A histidine on one strand of the target, a GFA family protein from Enterobacteriaceae, stood out in the modelled binding site, where the binder met it with both hydrophobic packing and a hydrogen bond. The binder was a nanobody of 120 residues. None of the designs was made or assayed, so all structures and outcomes are computed.

Target sequence: MDIKLSGGCLCGLIRFTAINPVSTHSCSCDKCQKHSGCQTAVWLEFHSADVEWTGEGGIPSLYRSSETSSRAFCPRCGSSMGAIDDAPVTALLSGAFDHNECLIFSPQSHSFQDMKPDWWRKIMPDTAS

Starting binder sequence: QVQLQESGGGSVQAGGSLRLSCVASGSGFIVLLMDWYRQAPGKQRELVAGISSRGYTLYGDFVKGRFTISRDNAKNTVYLQMDSLKPEDTAVYYCAAYARDSRGGRPFYWGHGTQVTVSS

Predicted complex (target, then binder):
Amino acid sequence: MDIKLSGGCLCGLIRFTAINPVSTHSCSCDKCQKHSGCQTAVWLEFHSADVEWTGEGGIPSLYRSSETSSRAFCPRCGSSMGAIDDAPVTALLSGAFDHNECLIFSPQSHSFQDMKPDWWRKIMPDTAS
Amino acid sequence: QVQLQESGGGSVQAGGSLRLSCVASGSGFIVLLMDWYRQAPGKQRELVAGISSRGYTLYGDFVKGRFTISRDNAKNTVYLQMDSLKPEDTAVYYCAAYARDSRGGRPFYWGHGTQVTVSS
């Protein structure tokens, strides 16, 4: 019944396992863009009790981005990993997962619609006809 | 803004059962996760159970199958069925919710708590 997922940073120092994502969403707010380097980021959110940091680097490095949340990254290779909230929720970037092609990774919602890039309307999903 | 209201607490003898309820009210939000926590006098607040909007559950180790969390999404309500209660379960039980507001923010809310007392 559990959905168990795994992933890590580019260099392998930071690794994780995470169980039963609470939600999947995309976000194009300015903090998500600066953190990820991408105009749109896709996040999977987990109860923090369901996330374990399993790599030799332990817990990723943190940058306190607000009064309630920190941005997580690998100190060796710079990979953006996630956001860790003071609330018991951890968000992990979909690109950090080892196998991220299945439907659990499809966003259910997009946060901050007013910041969505204009090119979204121009690109058709899956077909170039 | 989300407001959380717990109910169903009270006194019961050891071995008995109680069912706690928590209703999330307000507008412009979707509740993503609802948790129950408890705090006994002189102890730290600890996770009892949680349930996500997708129906995934988790339980604190001390529960050992005695409690069951469930929810009714239509009513924004979560329930904690507590069976085989022990004096050690005496505590204030708090509901907590992780939500998504209308713009996509992720506020976290605490209820006021409901007392559960289990006498031997």

Numbering is sequential along each chain, not by an antibody scheme. In the starting model, that histidine, target H47, touched binder L33 and D35 in CDR1 and L58 in CDR2. The rest of CDR2 lay along target residues 20 to 23, while CDR3 reached target H25, E45, the region from A87 to V89 and the loop around F112. Each design was built from the current lead, initially the starting binder, and compared with it.

With L to K at position 58, the predicted affinity of the binder for the target fell. The leucine had packed against target H47, whereas the lysine design could not be placed reliably on the target. A flexible, charged side chain was probably a poor substitute for a hydrophobic one beside that ring. The replacement was dropped.

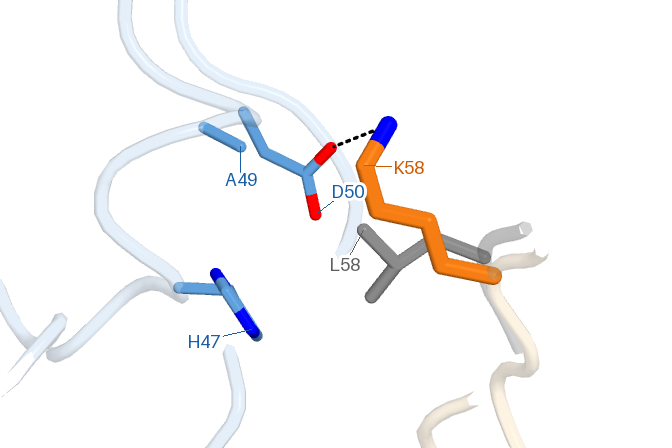
L to K at binder position 58 near target H47, A49 and D50, with the old side chain gray, the new one orange and target residues blue. Only one of the repeated predictions is pictured each time, with dashes for its possible hydrogen bonds; only those that persist from model to model count as bonds in the text.

When S to T at position 53 and G to Q at position 104 were applied, predicted binding went down sharply. Binder S53 in CDR2 had only grazed target V22, and the backbone of G104 in CDR3 had hydrogen-bonded to target S111. No dependable complex emerged. Glutamine may have crowded a spot suited to glycine, but the two effects could not be separated, and neither replacement was kept.

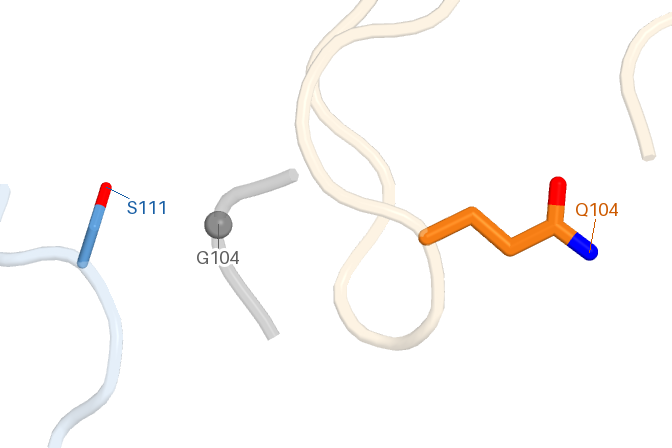
G to Q at binder position 104, laid onto the earlier design's pose, with target S111.

L to R at position 32 with Y to D at position 98 gave a much worse binder in the prediction, with no trustworthy binding geometry. Binder L32 in CDR1 had lightly touched target V22, S23 and E45. Y98 in CDR3 had hydrogen-bonded to target E45 and packed against it and V89. Aspartate would remove the ring and bring like charges together, although the arginine could also have been responsible. Both were discarded.

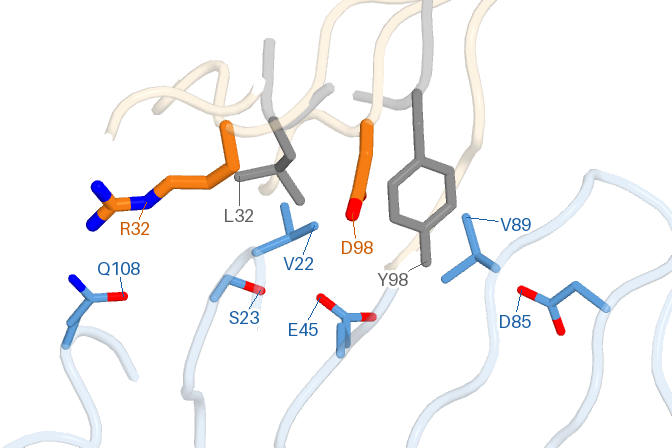
Y to D at binder position 98 and L to R at 32, with target V22, S23, E45, D85, V89 and Q108.

With L to S at position 58, computed affinity fell, and the binder's placement was again uncertain. Serine is small and polar, and presumably could not cover target H47 as leucine had. Together with the lysine result, this suggested a need for hydrophobic bulk, and leucine stayed.

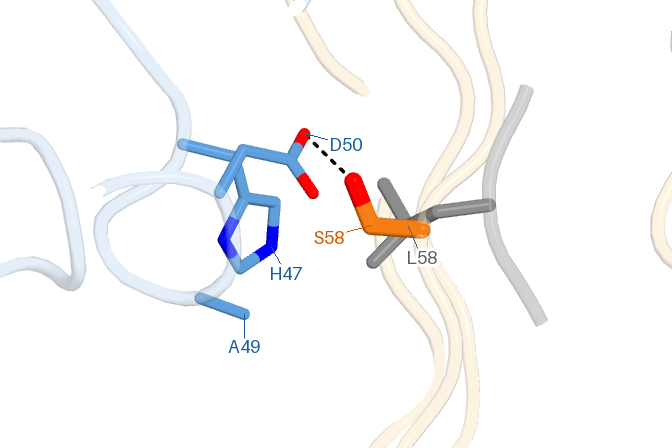
L to S at binder position 58, with target H47, A49 and D50.

When G to E at position 105 was applied, predicted binding went up. The glycine in CDR3 had hardly reached target F112, whereas the glutamate packed against it. The gain may have come from the side chain's methylene groups resting on the aromatic ring, since no salt bridge appeared. This design became the current lead.

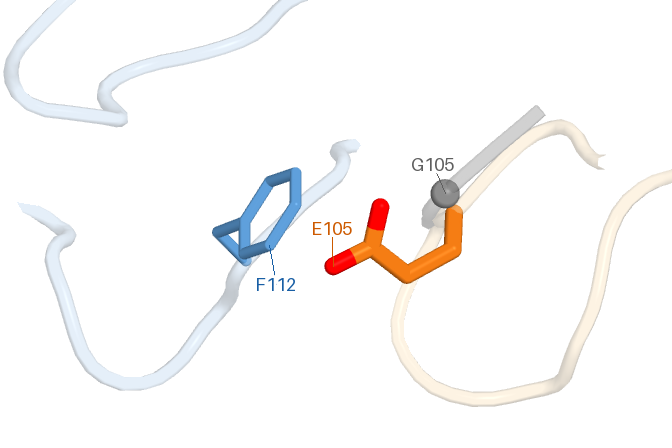
G to E at binder position 105, with target F112.

F to K at position 108 produced a far weaker predicted binder. The phenylalanine in CDR3 had rested on target A87 and P88, and the lysine design had no well-defined bound position. Aromatic rings pack well against alanine and proline, so this nonpolar patch probably had little to offer a charged chain. The current lead was unchanged.

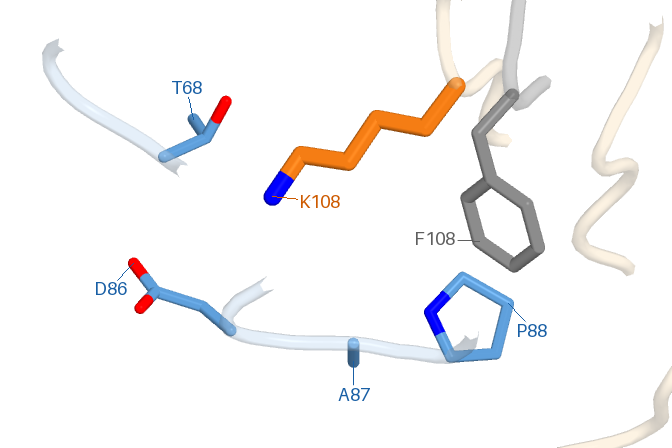
F to K at binder position 108, with target T68, D86, A87 and P88.

With L to I at position 32 and Y to F at position 98, modelled affinity declined. Isoleucine packed more fully on target V22 and S23. Phenylalanine still lay against target E45 and V89, but lacked the hydroxyl that had bonded to E45. Nearby, binder R106 left target H25 and gained a salt bridge to D85, while binder R100 gave up target S109 for H25 and E45. The lost hydrogen bond and this rearrangement were plausible costs, but neither replacement was tested alone, and both were dropped.

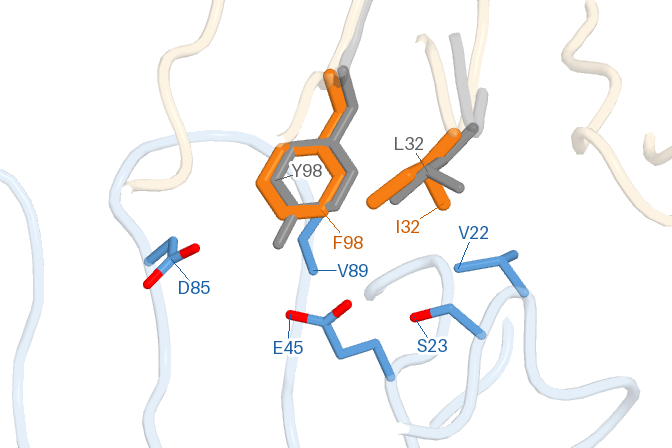
Y to F at binder position 98 and L to I at 32, with target V22, S23, E45, D85 and V89.

When Y to N at position 56 and Y to W at position 98 were applied, predicted binding dropped steeply. In the current lead, Y56 in CDR2 packed on target I3 and N20, but asparagine retained only N20. Tryptophan added packing on target V22 yet made no hydrogen bond to E45, and binder R100 and R106 shifted as they had with phenylalanine. That recurrence suggested that the tyrosine hydroxyl helped organize the neighboring arginines, although the smaller residue at 56 may also have hurt. Neither replacement was retained.

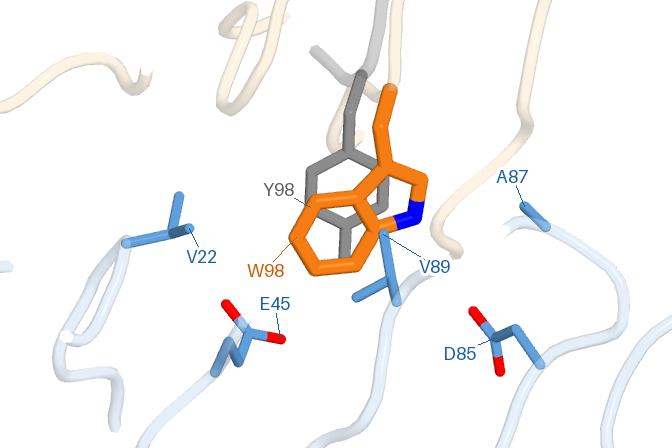
Y to W at binder position 98, with target V22, E45, D85, A87 and V89.

L to R at position 32, this time alone, made for a much worse predicted binder that could not be positioned with confidence. Although leucine had only brushed target V22, S23 and E45, a long, charged side chain apparently did not fit there. This replacement might therefore have been enough to explain the earlier loss alongside aspartate at 98. Leucine was kept.

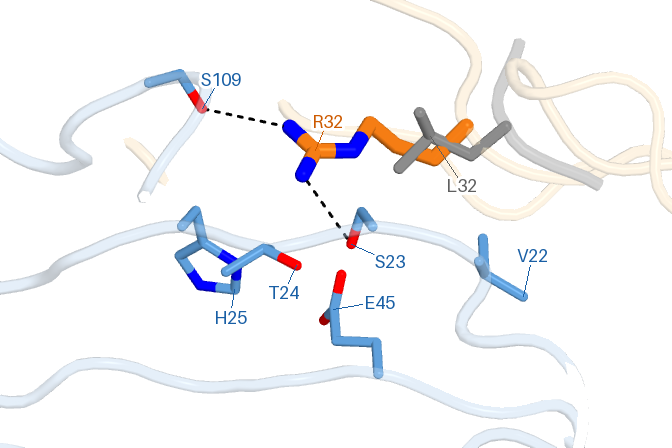
L to R at binder position 32, with target V22, S23, T24, H25, E45 and S109.

With Y to F at position 56 and F to Y at position 108, predicted affinity rose. Binder F56 preserved the packing on target I3 and N20, and Y108 preserved that on A87 and P88. Both sites thus accepted either ring, but the unchanged contacts did not explain the gain or assign it to one replacement. Both entered the current lead.

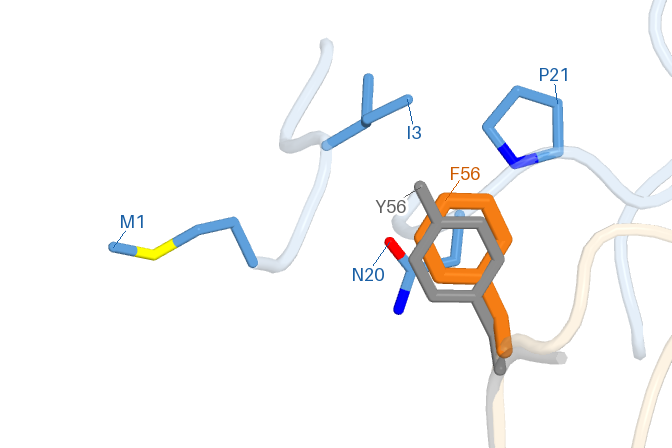
Y to F at binder position 56, with target M1, I3, N20 and P21.

When R to A at position 100 and P to G at position 107 were applied, computed binding improved. In the current lead, R100 had only skimmed target S109, and neither P107 nor the new residues held a lasting target contact. Elsewhere, binder L33 gained packing on target V22 and R54 on I104, while binder E105 eased off F112 and R106 lost packing on E45 but kept its salt bridge. A less bulky, more flexible CDR3 may have let the binder settle differently. The pair was carried forward.

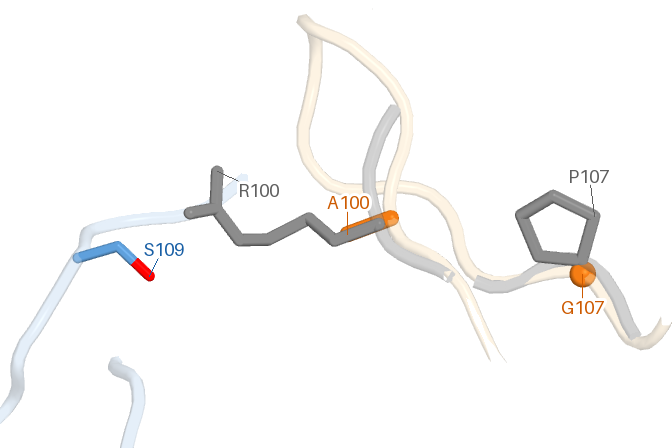
R to A at binder position 100 and P to G at 107, with target S109.

E to Y at position 105 with Y to E at position 108 yielded a far poorer binder in the model. The new tyrosine packed on target F112, which E105 now scarcely touched, but glutamate at 108 held only A87 and lost P88. Binder Y98 gained contact with target A87, and binder framework residue L47 lost contact with target H47. The result resembled that of lysine at 108, consistent with a need for a ring there, though position 105 could have contributed. Both replacements were dropped.

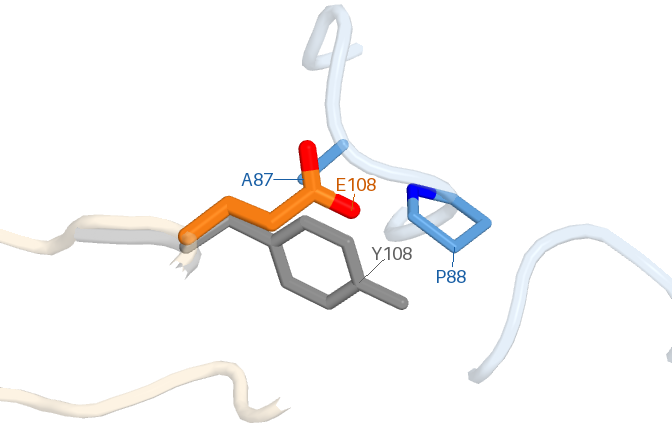
Y to E at binder position 108, with target A87 and P88.

With R to N at position 106, predicted affinity fell sharply. The arginine in CDR3 had packed against and hydrogen-bonded to target H25 while forming a salt bridge with E45. Asparagine kept only a hydrogen bond to E45, probably lacking the reach and charge to serve both partners. Binder E105 regained packing on target F112, and L33 lost it on V22. Arginine was retained.

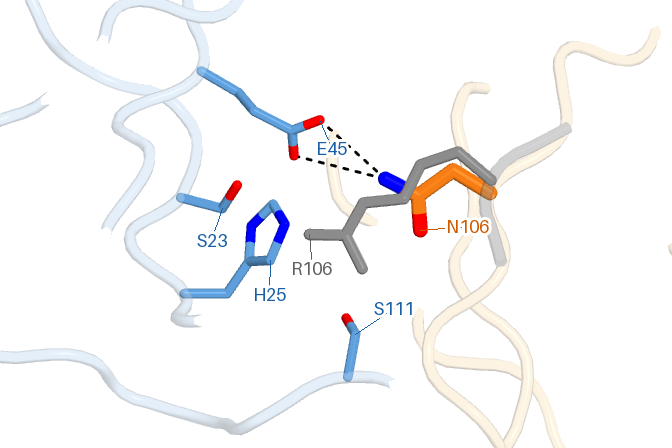
R to N at binder position 106, with target S23, H25, E45 and S111.

When L to Q at position 58 and G to N at position 104 were applied, predicted binding went down steeply, and no reliable complex was obtained. Binder L58 had covered target H47, while G104 by now only grazed target S111. Another polar residue at 58 and another side chain at 104 each echoed earlier losses, but their shares were unknown. The current lead stood.

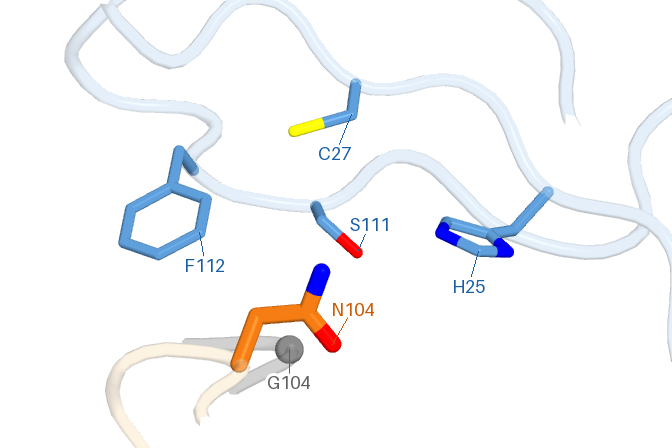
G to N at binder position 104, laid onto the earlier design's pose, with target H25, C27, S111 and F112.

R to T at position 54 with R to K at position 106 gave a worse predicted binder. R54 in CDR2 had hydrogen-bonded to target T24, Q108 and the backbone of P21, and packed on V22, S23 and I104. Threonine made no persistent contact, and binder S52 also lost target V22. Lysine kept the salt bridge to target E45 but not the contacts with H25. Either loss could have mattered, and both arginines stayed.

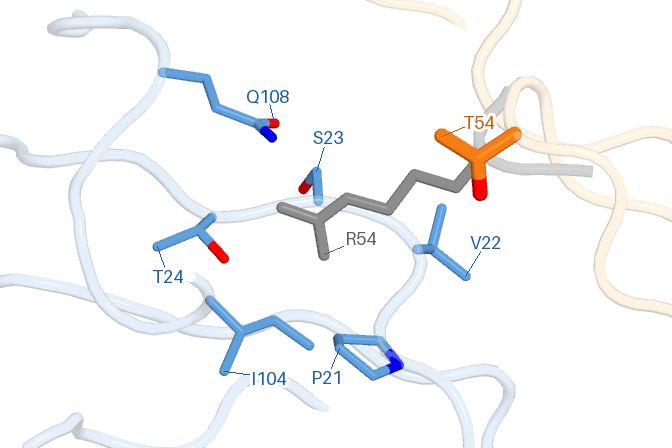
R to T at binder position 54, with target P21, V22, S23, T24, I104 and Q108.

With D to N at position 35, modelled affinity decreased. Asparagine still hydrogen-bonded to target H47, so aspartate's charge may have made it the better partner for histidine. Binder L33, L47 and Y108 also lost packing on target V22, H47 and P88, respectively. New contacts from binder Y98, G104 and E105 to target A87, S111 and F112 apparently did not compensate, and aspartate was kept.

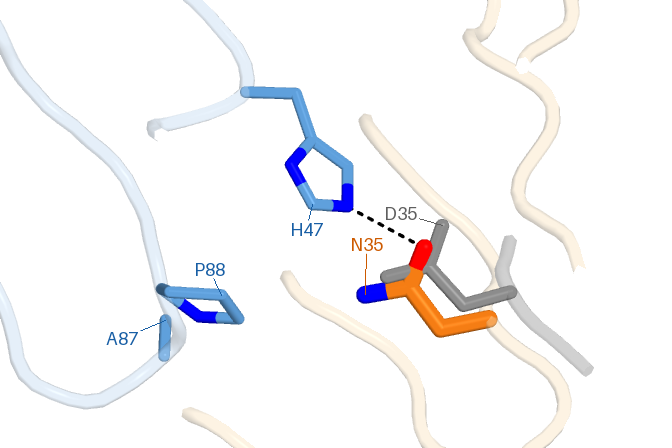
D to N at binder position 35, with target H47, A87 and P88.

When R to V at position 54 and R to F at position 103 were applied, predicted binding fell greatly, and the bound arrangement became uncertain. Valine could not reproduce the side-chain hydrogen bonds of R54. R103 in CDR3 had packed on target F112, bonded to it backbone to backbone and formed a salt bridge with target D114, which phenylalanine could not make. The effects were not separable, and both replacements were discarded.

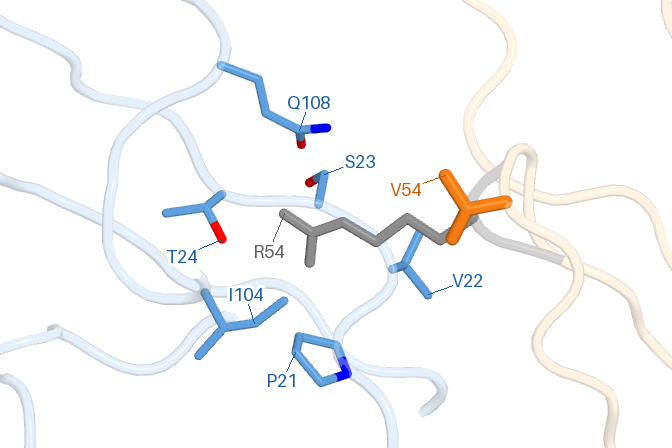
R to V at binder position 54, laid onto the earlier design's pose, with target P21, V22, S23, T24, I104 and Q108.

The best design overall carried Y to F at position 56, R to A at 100, G to E at 105, P to G at 107 and F to Y at 108. It was predicted to bind far better than the starting binder, with a confidently modelled interface.

Final binder sequence: QVQLQESGGGSVQAGGSLRLSCVASGSGFIVLLMDWYRQAPGKQRELVAGISSRGFTLYGDFVKGRFTISRDNAKNTVYLQMDSLKPEDTAVYYCAAYAADSRGERGYYWGHGTQVTVSS

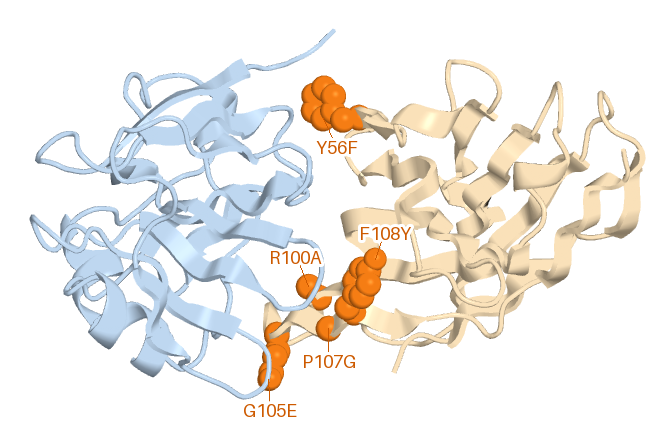
The whole final complex, with the target pale blue, the binder pale orange and side chains that differ from the start as orange spheres.

The predictions favored a binder that surrounded target H47 with leucines at 33, 47 and 58 and offered it an aspartate at 35. They favored arginine at 106 to span target H25 and E45, and aromatic rings at 108 over target A87 and P88 and at 56 against I3 and N20. Tyrosine at 98 for target E45 and V89, arginine at 54 for the P21 to T24 stretch and Q108, and arginine at 103 for F112 and D114 completed the main interface, though these were changed only in pairs. Within CDR3, glutamate at 105 was preferred to glycine, as was the combination of alanine at 100 and glycine at 107 to the original residues. The predictions argued against polar or charged residues at 58, charge at 108, arginine at 32, a neutral amide at 35 and shorter replacements for the interface arginines at 54 and 106, and, less certainly, against any side chain at 104.